The target is a bacterial Dabb family protein.

Target sequence: MLSHIVLFWLKPELTETEVQAFREGLEALKTIPTTRGVYIGTPAPTAPRPVIDTSYSIGITVLFDSIADHDAYQVHPAHQGFLKRFGNCWSKVLIYDFM

Starting minibinder: SLFERFKERLIEEFAREARRILREQIEAAGGLTEEQEQELEDLAQYIIETFKRAARYIDSEREMERTFRIFIRNARAVLGFEARELAEENARNR

Backbone model:
Amino acid sequence: MLSHIVLFWLKPELTETEVQAFREGLEALKTIPTTRGVYIGTPAPTAPRPVIDTSYSIGITVLFDSIADHDAYQVHPAHQGFLKRFGNCWSKVLIYDFM
Amino acid sequence: SLFERFKERLIEEFAREARRILREQIEAAGGLTEEQEQELEDLAQYIIETFKRAARYIDSEREMERTFRIFIRNARAVLGFEARELAEENARNR
Repeated sequence: MLSHIVLFWLKPELTETEVQAFREGLEALKTIPTTRGVYIGTPAPTAPRPVIDTSYSIGITVLFDSIADHDAYQVHPAHQGFLKRFGNCWSKVLIYDFM
Repeated sequence: SLFERFKERLIEEFAREARRILREQIEAAGGLTEEQEQELEDLAQYIIETFKRAARYIDSEREMERTFRIFIRNARAVLGFEARELAEENARNR
């Protein structure tokens, strides 16, 4: 089981409509058949703690059975289409892959 | 080992099939510029390298064959979509 965590810092000049389109683009990744789960959200309203980083705009958790399923996801047309359409929307991205 | 030779053979076959798909999609789209064809070639090469990386983590022939089929389907879909998008851009710009 691979956990693929991506945190996006969206560019501040994006309009509310562009941010919503970005979120919908992430939702479309749920159609990719080699995933075991796709979860999308913004910083949760849990009790504040110094170790909790809430500075990102939106995050996605993708679960895979294997690295091969993750790599198939990377080349899937929905993922490639996401990157082409939205790849200029963030100023920073961090990825955590663990298993 | 026989398994590692099987992997090498499937990796070579994937590269050949991905490049065949690339040529088919370029011809089907028609009217692509040299720069646009290079963009598609770069995408095909990225897909080939990604399959090579995936193969490193596969430890059975059944999973290699499954992954090969998935990557072929995905390569055909993404290269076809991108080629058509580029061709439609040319038509709109005329």

Every structure and binding outcome here was predicted by computation, and none was measured.

The first variant, D42→E/I70→L, was predicted to impair binding severely. In the template (the best design so far), I70 on helix 3 rested against the target's T34, while D42 on helix 2 had no steady partner. The variant could not be placed reliably on the target, leaving the responsible mutation unclear.

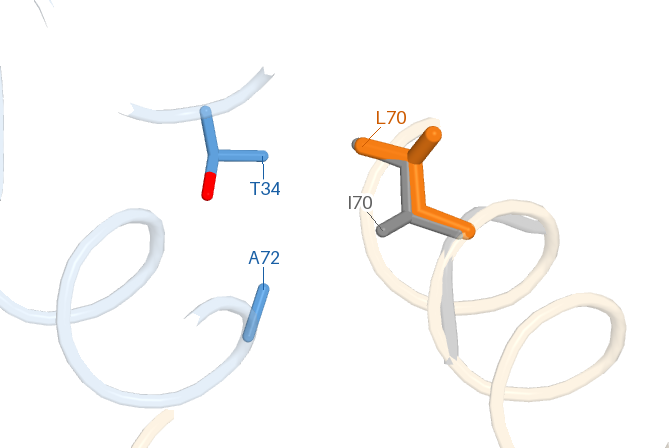
I70→L overlaid on the template's pose near target T34 and A72, with the old side chain gray, the new one orange and target residues blue. Here and below, any dashes link polar atoms that lie close in one sampled model; the text counts only contacts that most of the models share.

Y46→F/N74→S also had a strongly negative predicted effect. Y46 on helix 2 had touched the target's V75, while N74 on helix 3 hydrogen-bonded to the backbone of target A72 and met V75, H76 and P77. Both mutations trimmed side chains around V75, and no dependable complex emerged.

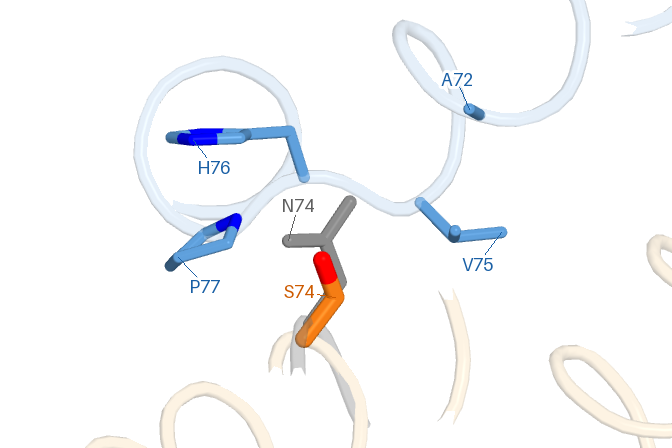
N74→S overlaid on the template's pose, with target A72, V75, H76 and P77.

R20→E/Y46→W/N74→S was predicted to improve binding and became the template. W46 kept the target's V75 and reached Q80, whereas S74 retained only V75. Binder I47 lost its contact, E82 kept only its salt bridge, and position 20 on helix 1 stayed outside the interface. Since the previous variant also carried S74, the larger ring at 46 plausibly made the difference, though E20 may have contributed.

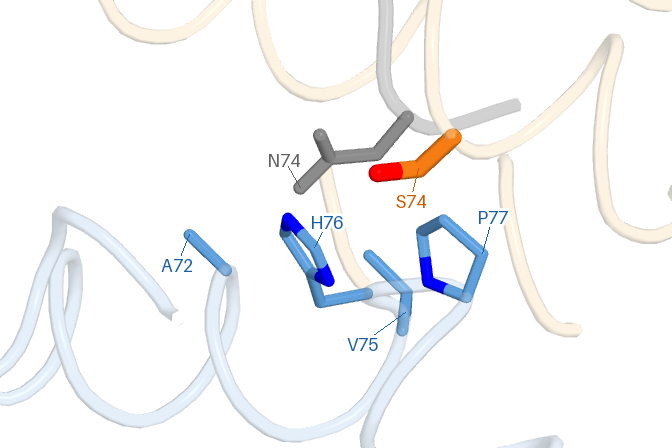
N74→S beside target A72, V75, H76 and P77.

With F71→L/E82→N, predicted binding diminished sharply. On helix 3, F71 had covered the target's D71, A72 and V75, and E82 had formed a salt bridge with its K84. Losing the ring, the charge or both may explain why no clear binding mode remained.

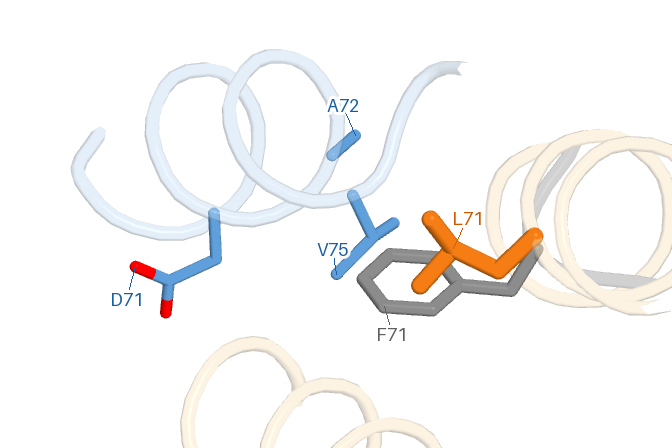
F71→L overlaid on the template's pose, with target D71, A72 and V75.

A15→V/Q36→N/A54→S was predicted to be very damaging. Only A54, on helix 2, had been at the interface, nestled against the target's A68 and D71 with a backbone hydrogen bond to the latter. Polar serine may suit that close fit poorly, but the modelled complex was too uncertain to tell.

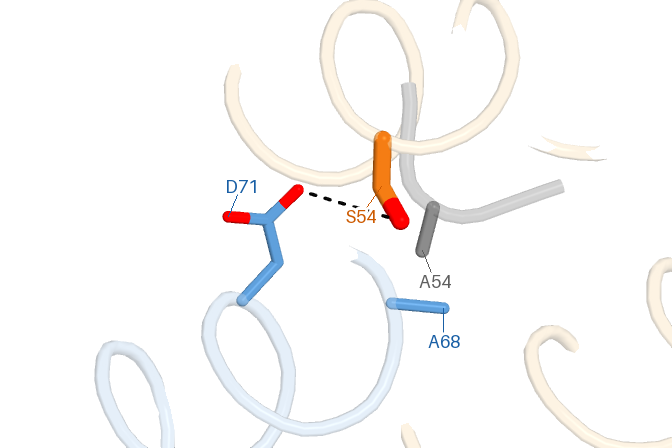
A54→S beside target A68 and D71.

For T50→Y/A77→F/F81→E, the predicted effect was strongly negative. T50 on helix 2 had lain against the target's D71 and V75, while A77 and F81 on helix 3 met its P77 and K84, respectively. No reliable arrangement was found, perhaps because two bulky rings replaced small residues at close contacts.

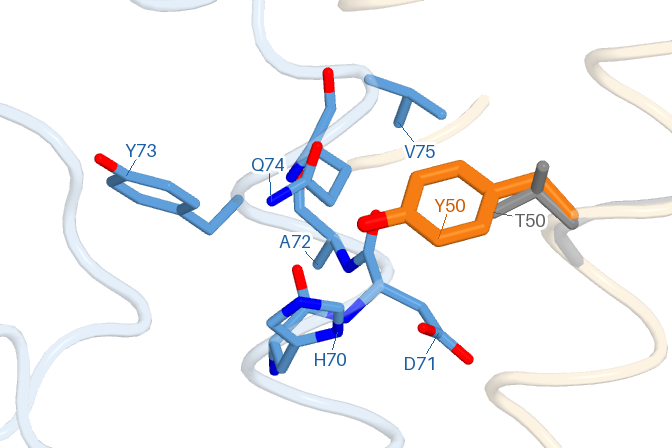
T50→Y overlaid on the template's pose, with target residues H70 through V75.

W46→F/A54→S was predicted to diminish binding greatly. It shrank the ring spanning the target's V75 and Q80 and added a hydroxyl beside its A68 and D71. Either change could have unsettled helix 2, although there was no trustworthy complex to inspect.

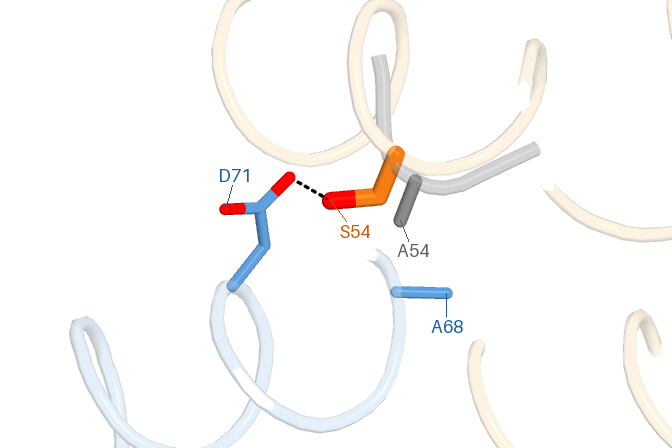
A54→S with target A68 and D71.

Next came E41→R/I58→V, which was predicted to boost binding and was carried forward. In the binder's loop, the shorter V58 only grazed the target's A68, and binder E63 no longer sat close to target D69. Relief of repulsion between those acids may have outweighed the lost packing. Position 41 on helix 2 made no steady contact before or after, but its charge reversal could also have mattered.

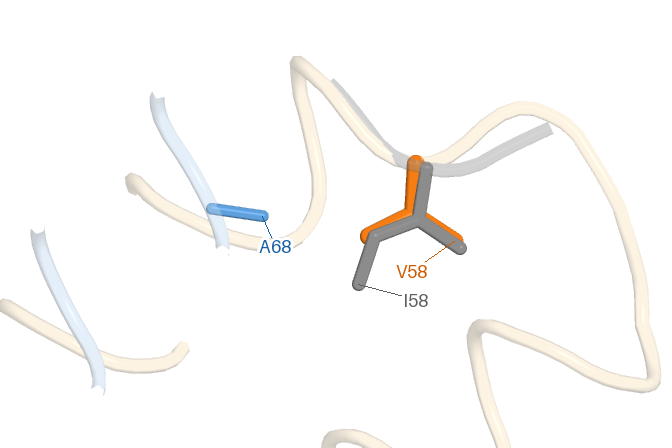
I58→V beside target A68.

W46→F/A54→S/F81→M was expected to impair binding substantially. F46 only brushed the target's V75 and Q80, and M81 traded target K84 for faint contacts with P77 and G81. S54 hydrogen-bonded to the target's D71 but lost its A68. Apparently, the hydrogen bonding could not make up for the looser packing.

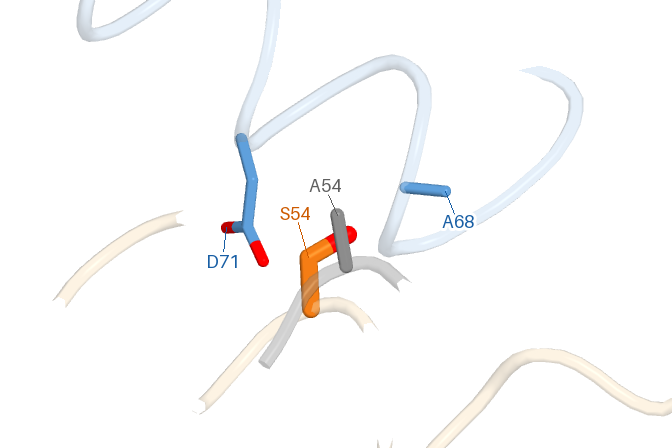
A54→S next to target A68 and D71.

The prediction for A54→L/S74→H was strongly negative. Both mutations enlarged small residues lying directly against the target, A54 at A68 and D71, and S74 at V75. Crowding is a reasonable guess for why the binder found no convincing placement.

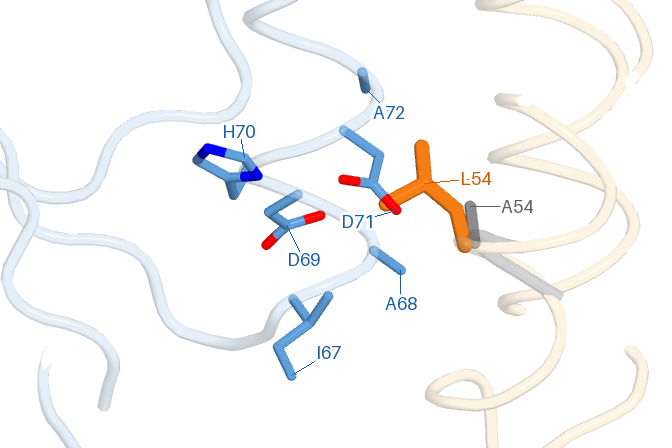
A54→L overlaid on the template's pose, with target residues I67 through A72.

V58→L/A77→T/E85→L was predicted to be highly damaging. V58 and helix 3's E85 had lightly touched the target's A68 and K84, respectively, while A77 sat against its P77. A branched side chain beside that proline, or a lost charge near the lysine, might account for the absence of a reliable complex.

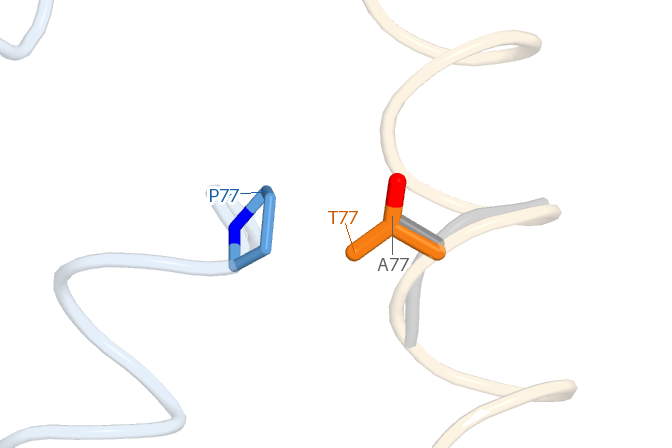
A77→T overlaid on the template's pose, with target P77.

On its own, F81→E was predicted to be advantageous, and it joined the template. F81 had leaned on the target's K84, whereas E81 had no steady partner, so the contacts do not explain the gain. Extra negative charge in the lysine's neighborhood may have helped. The result also suggests that the earlier T50→Y/A77→F/F81→E variant suffered from one or both of its new rings.

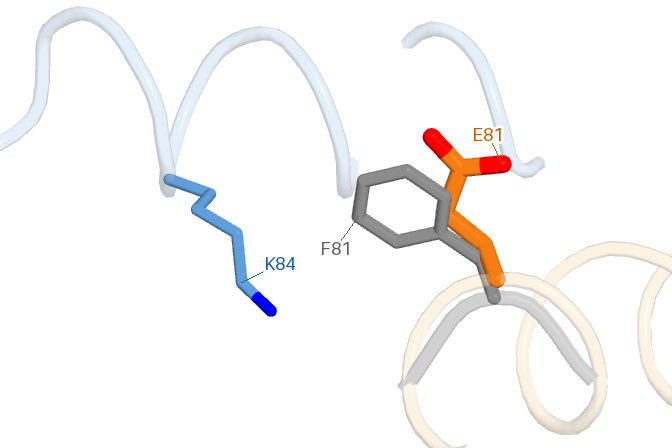
F81→E near target K84.

F71→I/V78→I greatly diminished predicted binding. On helix 3, I78 met the target's P77 and Q80 just as valine had, while I71 kept target A72 and V75 but lost D71. That points toward the missing aromatic ring, although extra bulk at 78 cannot be excluded.

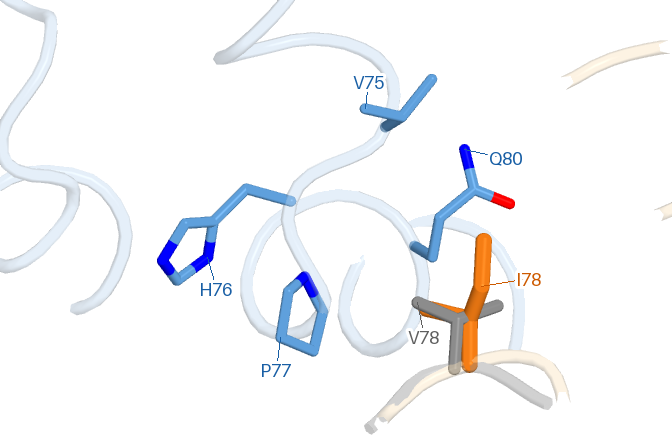
V78→I beside target V75, H76, P77 and Q80.

A large negative effect was predicted for W46→Q/V58→I. Q46 gave up the tryptophan's contacts with the target's V75 and Q80. I58 regained fuller contact with target A68, but binder E63 again approached target D69. Lost packing and renewed repulsion may both have played a part.

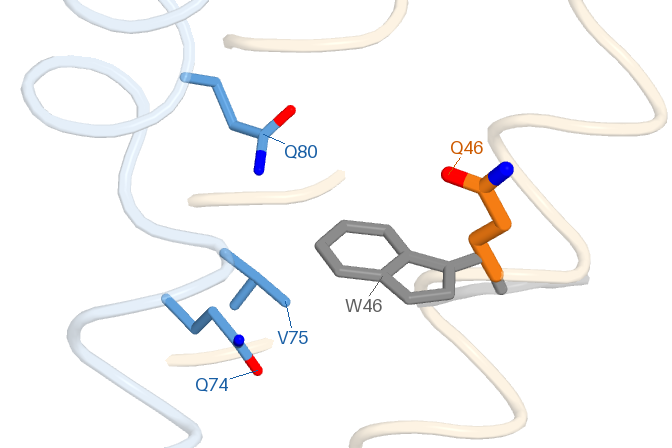
W46→Q near target Q74, V75 and Q80.

R53→P/F71→Y was predicted to impair binding severely. R53 had only skimmed the target's D71, but proline there could disrupt helix 2. Tyrosine added a hydroxyl to a ring already fitted against target D71, A72 and V75. With no dependable complex, either explanation remained possible.

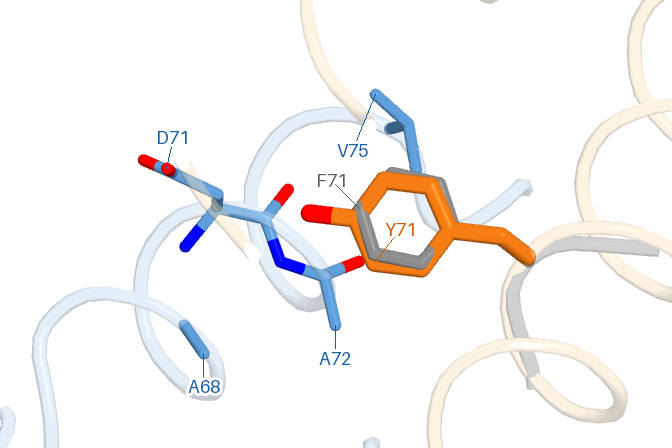
F71→Y overlaid on the template's pose, with target A68, D71, A72 and V75.

W46→F/Y57→R came out as very damaging in the prediction. W46 had spanned the target's V75 and Q80, and Y57, at the end of helix 2, had covered its I67. A smaller ring at one site and a charge beside a hydrophobic residue at the other may have left the binder without a well-defined position.

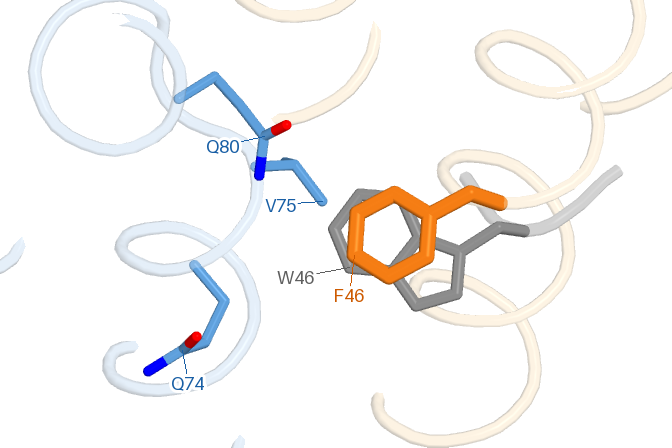
W46→F near target Q74, V75 and Q80.

The single mutation R66→L was predicted to diminish binding sharply. R66 on helix 3 had formed a salt bridge with the target's D69, which leucine cannot do, and no reliable complex remained. As nothing else was mutated, that charge pair appears to be an important anchor.

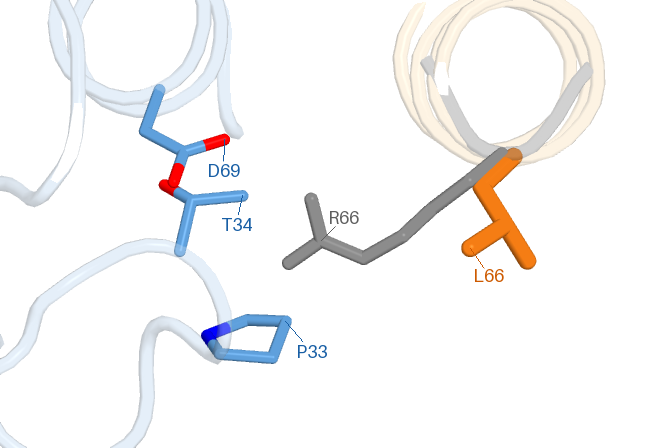
R66→L overlaid on the template's pose, with target P33, T34 and D69.

The best design overall carried R20→E/E41→R/Y46→W/I58→V/N74→S/F81→E. Together these mutations were predicted to improve binding greatly over the start, and the interface was modelled with confidence.

Final sequence: SLFERFKERLIEEFAREAREILREQIEAAGGLTEEQEQELRDLAQWIIETFKRAARYVDSEREMERTFRIFIRSARAVLGEEARELAEENARNR

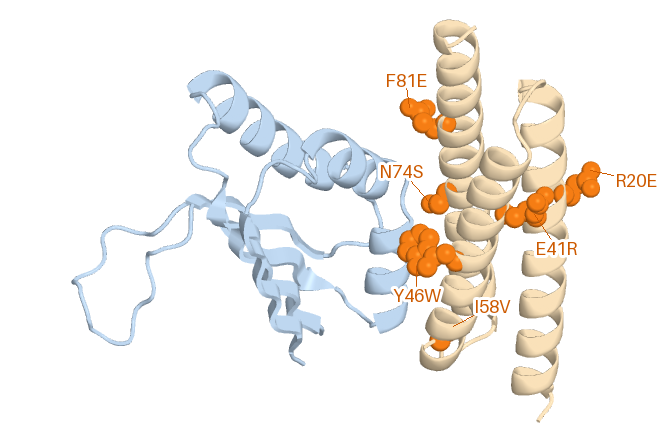
The whole final complex, with the target pale blue, the binder pale orange and side chains that differ from the start as orange spheres.

The predictions favored a binder that surrounds the target's V75 with a large tryptophan at 46, phenylalanine at 71 and the compact T50 and S74. Hydrophobic contacts extended this patch, with binder Y57 on target I67, I70 on T34, A54 on A68, and A77 and V78 on P77. Complementary charges completed it, pairing binder R66 with target D69 and binder E82 and E85 with target K84. Valine at 58 accompanied a predicted gain, and glutamate was preferred to phenylalanine at 81.

The clearest thing to avoid was losing the arginine at 66. On the less direct evidence of combined mutations, the predictions also disfavored smaller side chains at 46, replacements for F71, anything larger than alanine at 54 or 77, and bringing binder E63 close to the target's D69.